# Fitting a minibinder to a profilin-3-like protein

The surface we are looking at belongs to a profilin-3-like protein from Pleuronectoidei, the flatfishes. It is formed by a helix near the start of the chain, the loop that follows, and a neighboring helix at the chain's end. Our binder is a helical protein of 94 residues. Every structure and binding outcome here comes from computation, with no laboratory measurement behind it.

Target sequence: MSWDGYISNLMAPTASGKIVTSEAAICGIECLSVWAATQGYRSISTDEIRTLVGPRNNFSSCGPKVAGIKTMLLVDKMDDETAYSLNLKTVTDTDGQRYNLCVGKSLKALLVLKGVVGDVGGDLSAKMFTMVDYLKKNNM

Starting binder: GETATEILKKLLKNGDDKKFIIFLMLASQLDEIEEEFEKAGKKDKKKIKKKAKELYKEFLVSVKWAKKKGLASDELVKEAKKLFKEAYKEIMNN

The binder's second helix lies across both target helices. Its Ile21 and Ile22 meet the target's Gly5, Tyr6 and Asn9, its Met25 reaches Met131 and Tyr134, and its Glu32 pairs with Lys137. From the binder's third helix, Glu58, Val61 and Trp65 cover the target's loop around Pro13 and Ala15.

## Round 1

Gln29Lys/Glu58Gln/Val61Ala is strongly disfavored by the calculation. Originally, binder Gln29 grazes the target's Thr130, Glu58 rests on Ala15, and Val61 covers Pro13, Ala15 and Gly17. The variant cannot be placed reliably. Alanine may leave too little side chain against the loop, though any of the mutations could be responsible.

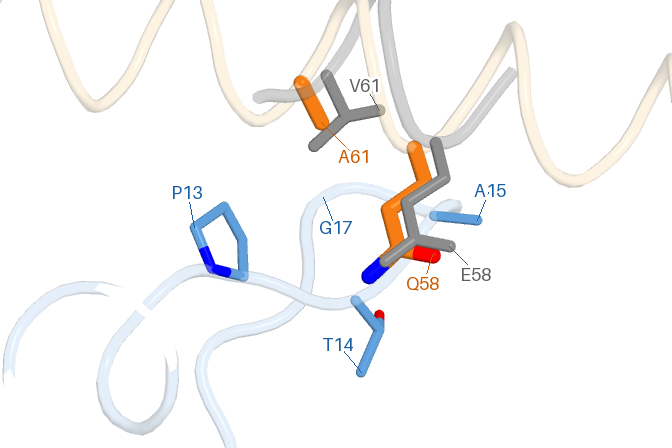
Val61Ala and Glu58Gln near the target's Pro13 and Ala15, with old side chains gray, new ones orange and target residues blue. Each close-up shows one of several predicted models, with close polar atoms joined by dashes; the text follows the consensus of the predictions, so the two can differ.

## Round 2

Lys18Gly/Trp65Tyr leaves predicted affinity about where it was. Binder position 18 gives up its contact with the target's Asp4. Tyr65 keeps tryptophan's contacts with Ala12 and Pro13, loses Met11, and hydrogen bonds to the backbone of Ser8. Another aromatic ring seems able to serve here, but we keep the starting design.

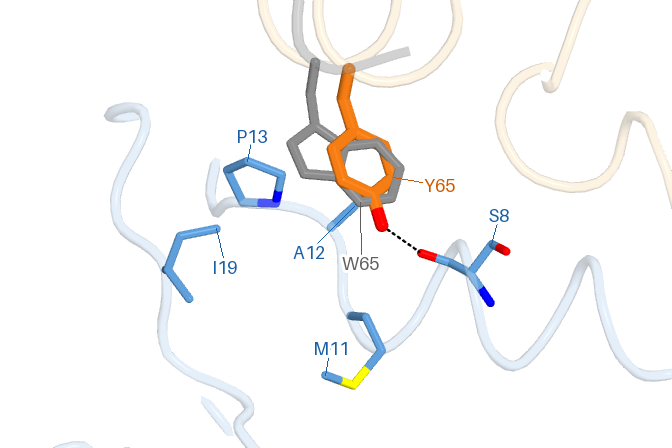
Trp65Tyr beside the target's Ser8, Met11, Ala12 and Pro13.

## Round 3

Predicted affinity is lower for Lys57Trp/Val61Ile/Leu71Met. Binder Lys57 and Leu71 only skim the target, at Ala15 and Ser8 respectively, while Val61 sits against the loop. Added bulk might crowd that loop, but no dependable model of the complex emerges to tell us.

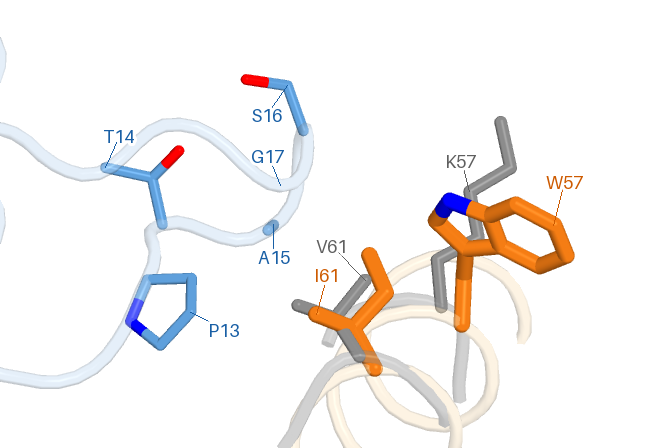
Val61Ile and Lys57Trp along the target's loop from Pro13 to Gly17.

## Round 4

With Lys18Glu/Ile21Val/Ile22Asn, the calculation shows no real preference. Binder Glu18 meets the target's Ser2 in place of Asp4 and makes a backbone-to-backbone hydrogen bond with Gly5. Val21 still covers Gly5 and Tyr6, and Asn22 adds a hydrogen bond to the existing contact with Asn9. Polar contacts may offset the lost hydrophobic bulk. The starting design stays.

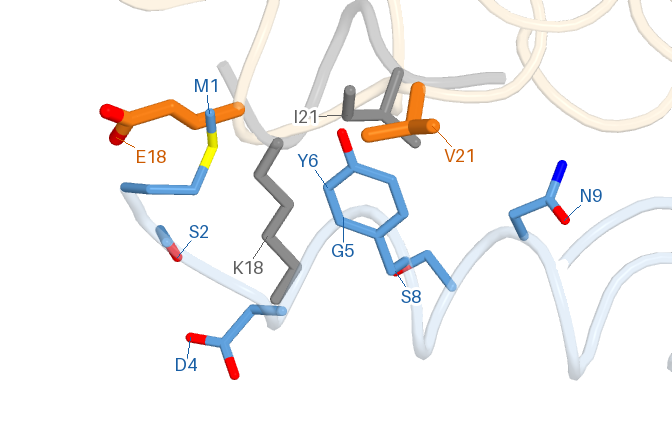
Lys18Glu and Ile21Val near the target's Ser2, Asp4, Gly5 and Tyr6.

## Round 5

Met25Glu/Glu32Gly/Leu71Ile has much lower predicted affinity, and its position on the target is uncertain. Binder Met25 lies among the target's Asn9, Thr130, Met131 and Tyr134, so glutamate would bring a charge into a largely nonpolar patch. Gly32 cannot form the salt bridge to Lys137, and Leu71 is only a marginal contact. The first two changes are the likelier causes.

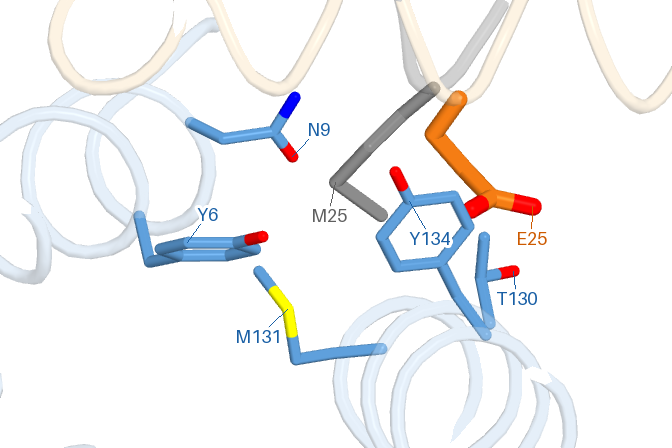
Met25Glu near the target's Met131 and Tyr134, with the variant laid onto the earlier design's pose.

## Round 6

The calculation favors Met25Ile/Lys57Arg/Glu58Gln, which becomes the best design so far. Binder Ile25 lets go of the target's Thr130 but retains Asn9, Met131 and Tyr134. Arg57 settles onto Ala15, which lysine only brushed. Gln58 keeps its Ala15 contact and adds hydrogen bonds to the backbone of Pro13 and Ala15.

Unlike glutamate, glutamine can donate hydrogen bonds to a loop's exposed carbonyls, which plausibly helps, although the credit belongs to the set. Glu58Gln also appeared in round 1, so that loss probably came from its companions.

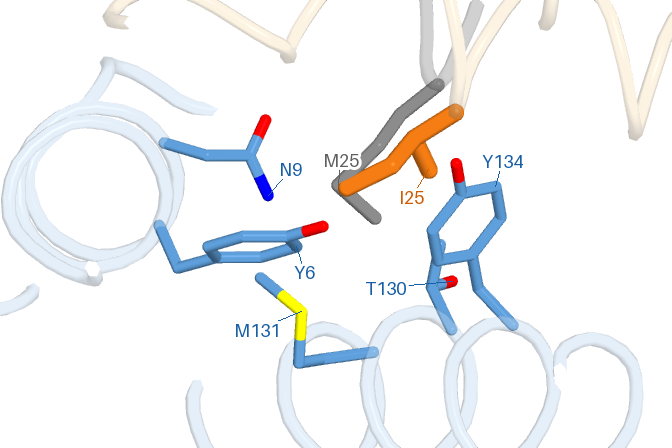
Met25Ile among the target's Tyr6, Asn9, Met131 and Tyr134.

## Round 7

Predicted affinity falls sharply with Ile21Met/Ile22Val/Gln58Met. Binder positions 21 and 22 keep the same target partners, Gly5, Tyr6 and Asn9. Met58 still touches Ala15, but the hydrogen bonds to the loop's backbone disappear. That is the clearest change, and it suggests that the amide matters.

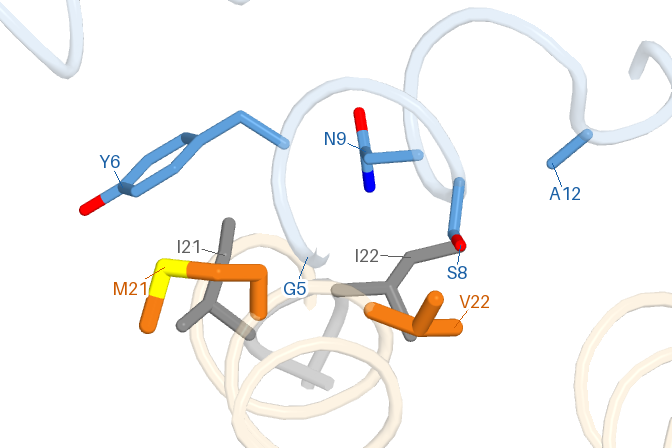
Ile21Met and Ile22Val facing the target's Gly5, Tyr6 and Asn9.

## Round 8

Lys19Tyr/Glu32Trp is heavily disfavored by the calculation, which finds no convincing arrangement of the pair. Binder Lys19 has no lasting target contact, so suspicion falls on position 32. Tryptophan would replace the salt bridge to the target's Lys137 with a bulky, uncharged ring.

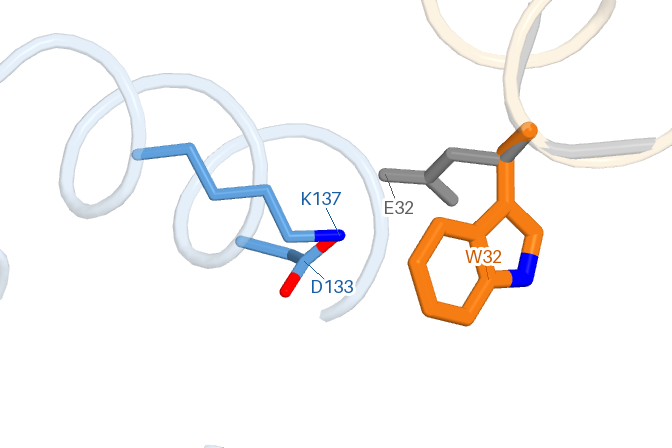
Glu32Trp by the target's Asp133 and Lys137, with the variant superposed on the earlier design's pose.

## Round 9

For Thr5Ala/Glu32Asp/Ala72Ser, predicted affinity is much higher, and all three mutations are carried forward. Binder positions 5 and 72 make no consistent target contact before or after. Asp32, like glutamate, pairs with the target's Lys137 while sitting near the like-charged Asp133.

Elsewhere, binder Gln29 now rests on Thr130, and Trp65 trades its packing against Ser8 for a hydrogen bond to that residue's backbone. The shorter acid might let the binder seat differently, but the contacts do not fully explain so large a gain.

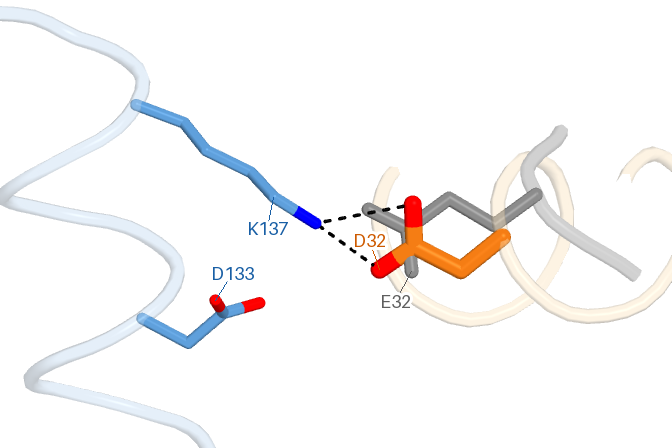
Glu32Asp alongside the target's Asp133 and Lys137.

## Round 10

Leu24Gly/Val61Thr lowers predicted affinity substantially. Binder position 24 only grazes the target's Tyr134 either way, though glycine may weaken the helix. Thr61 keeps Pro13 and swaps valine's packing on Ala15 for a hydrogen bond to its backbone. Meanwhile Ile25 loses its contact with Tyr6, and Trp65 its bond to Ser8. A new hydrogen bond does not guarantee a gain.

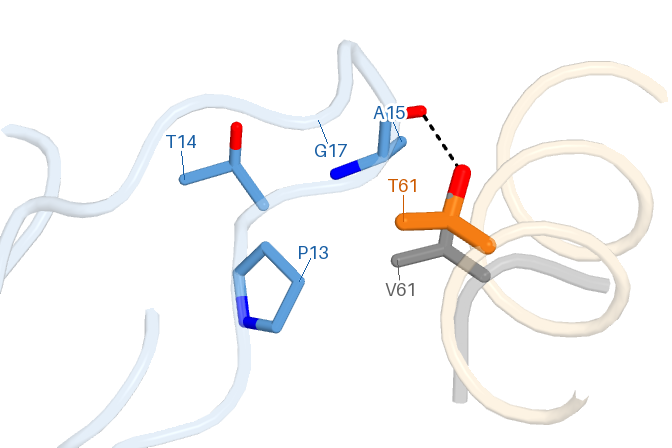
Val61Thr next to the target's Pro13 and Ala15.

## Round 11

The calculation strongly disfavors Ile22Val/Ile25Val/Glu54Thr and cannot settle on a placement. In the best design so far, binder Ile22 touches the target's Asn9, Ile25 spans Tyr6, Asn9, Met131 and Tyr134, and Glu54 hardly reaches Ala15. Shortening both isoleucines probably leaves the middle of the interface underfilled.

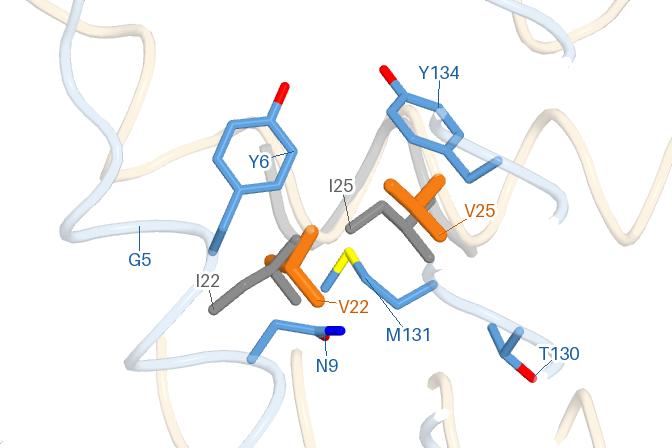
Ile25Val and Ile22Val near the target's Tyr6, Asn9 and Tyr134, with the variant overlaid on the earlier design's pose.

## Round 12

Asp17Asn/Ile25Val/Arg57Glu also gives far lower predicted affinity. Binder Val25 holds only the target's Tyr134, losing Tyr6, Asn9 and Met131. Position 17 loses a faint contact with Ser2, position 57 stays marginal near Ala15, and Trp65 no longer bonds to Ser8. Valine seems too short to bridge the target's helices, although it is never tested alone.

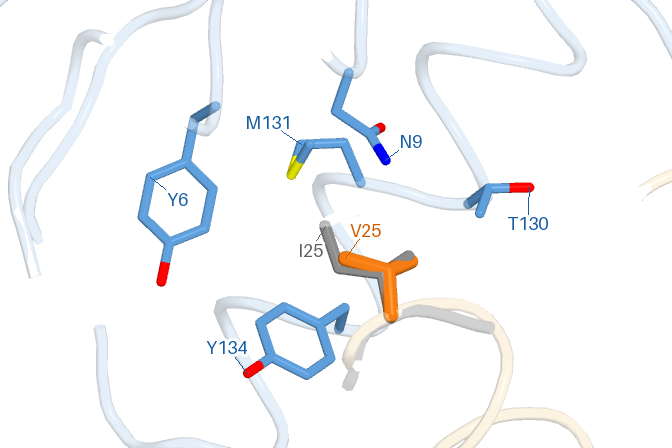
Ile25Val among the target's Tyr6, Asn9, Met131 and Tyr134.

## Round 13

Ile25Met/Gln29Thr/Trp65Asn brings a steep drop in predicted affinity, with no trustworthy bound structure. Methionine served at binder position 25 in the starting design, which points toward the other mutations. Thr29 may fall short of the target's Thr130, and asparagine is too small to replace the ring of Trp65 across Met11, Ala12 and Pro13.

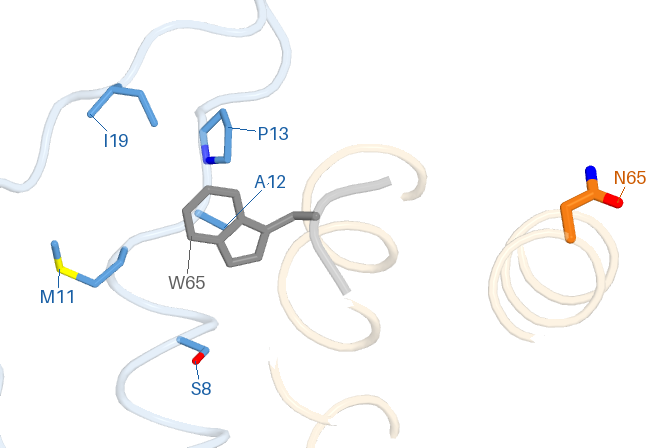
Trp65Asn near the target's Met11, Ala12 and Pro13, with the variant placed on the earlier design's pose.

## Round 14

Arg57Leu/Leu71Met is disfavored by a wide margin in the calculation. Binder position 57 loses a light touch on the target's Ser16 and still skims Ala15. Met71 presses on Ser8, which leucine only grazed, while Trp65 loses its hydrogen bond there. Methionine may be intruding on the tryptophan's site, but these are modest changes for such a loss.

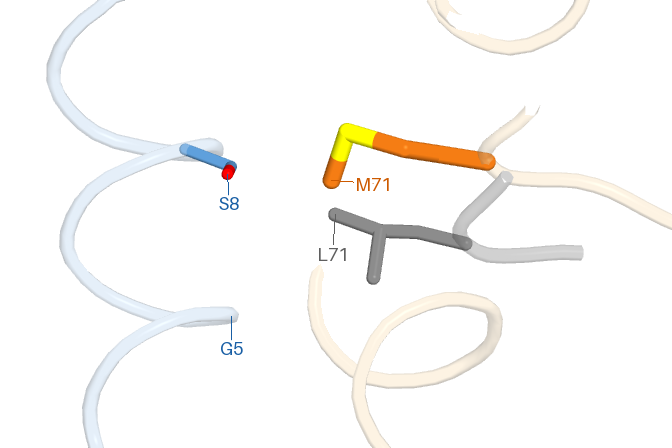
Leu71Met beside the target's Gly5 and Ser8.

## Round 15

Predicted affinity is higher with Lys18Asn/Ala87Gly, making this the best design so far. Binder Lys18 had only a glancing contact with the target's Ser2, whereas Asn18 lies against Tyr6 and hydrogen bonds to it. A short amide suits tyrosine, which offers both a ring and a polar group. Position 87 stays clear of the target, so Asn18 is the likelier contributor, though Gly87 could act indirectly.

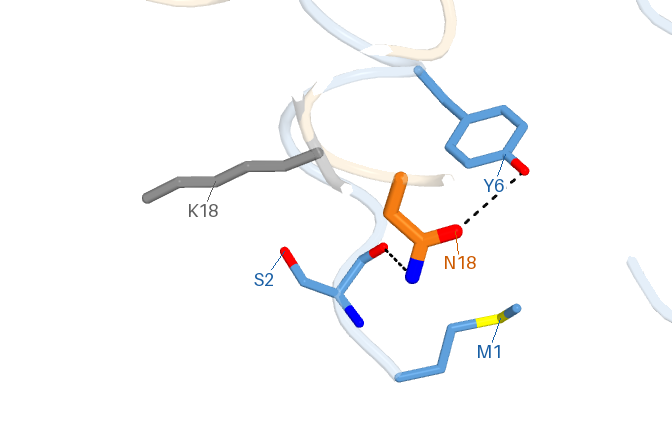
Lys18Asn near the target's Met1, Ser2 and Tyr6.

## Round 16

Ile21Val/Glu54Ile/Leu71Gly sends predicted affinity far lower. Binder Val21 keeps the target's Gly5 and Tyr6 but exchanges Tyr134 for Met1. Position 54 remains peripheral, and Gly71 loses touch with Gly5 and Ser8. Gln58 also loses Thr14, and Trp65 loses Met11 and its bond to Ser8. Val21 was tolerated in round 4, so the cause may lie in the new context, or in removing a leucine that perhaps supports Trp65.

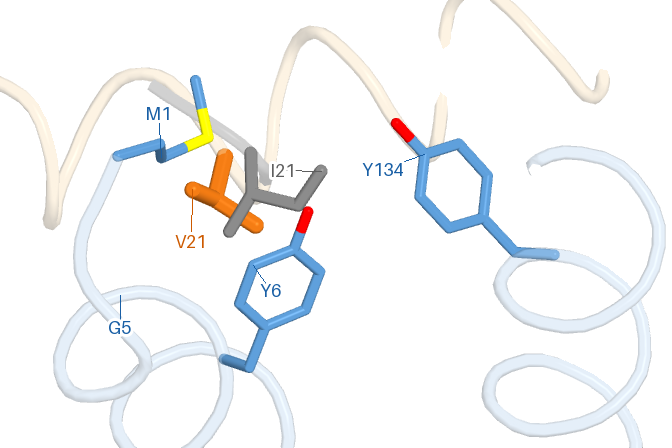
Ile21Val among the target's Met1, Gly5, Tyr6 and Tyr134.

## Round 17

The calculation strongly disfavors Glu54Val/Val61Thr/Leu76Ile. Binder position 54 still only skims the target's Ala15, and position 76 stays off the interface. Thr61 again replaces packing on Ala15 with a backbone hydrogen bond. Asn18 gains contacts with Asp4 and Gly5, but Trp65 loses Ile19 and its bond to Ser8. The resemblance to round 10 suggests that threonine disturbs the fit along the loop.

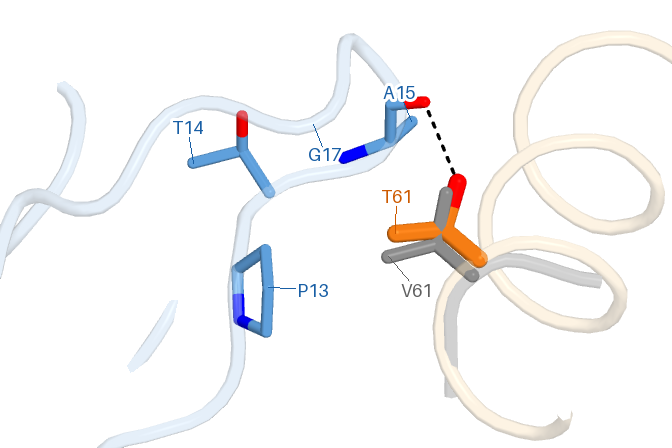
Val61Thr against the target's loop at Pro13 and Ala15.

## What this target wants

The best design overall comes from round 15 and combines Thr5Ala/Lys18Asn/Met25Ile/Glu32Asp/Lys57Arg/Glu58Gln/Ala72Ser/Ala87Gly. Its interface is modelled with confidence, and its predicted affinity is far above that of the start.

Final binder: GETAAEILKKLLKNGDDNKFIIFLILASQLDDIEEEFEKAGKKDKKKIKKKAKELYRQFLVSVKWAKKKGLSSDELVKEAKKLFKEGYKEIMNN

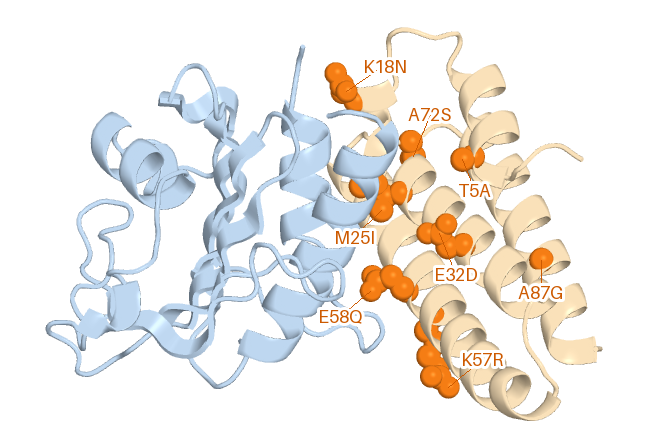
The whole final complex, with the target pale blue, the binder pale orange and side chains that differ from the start as orange spheres.

Because mutations always came in groups, the preferences at single positions are inferences. Across the target's helices, the predictions favor a hydrophobic center, with binder Ile21 on Gly5, Tyr6 and Tyr134, Ile22 on Asn9, and Ile25 on Met131 and Tyr134. Ser28 and Gln29 extend this face to Tyr134 and Thr130. At its ends, they favor a short amide at binder position 18 for Tyr6 and an acid, preferably aspartate, at position 32 for Lys137.

Along the target's loop, they favor binder Gln58 to hydrogen bond with the backbone, Val61 to cover Pro13 and Ala15, and a large aromatic at position 65. Tryptophan there reaches Met11, Ala12, Pro13 and Ile19 and bonds to the backbone of Ser8, a bond that vanishes in several disfavored variants.

The predictions argue against shortening or charging binder position 25, removing the acid at 32, giving up the amide at 58, or putting a small residue at 65. They also counsel leaving Val61 and Leu71 in place, since every variant that replaces either has lower predicted affinity.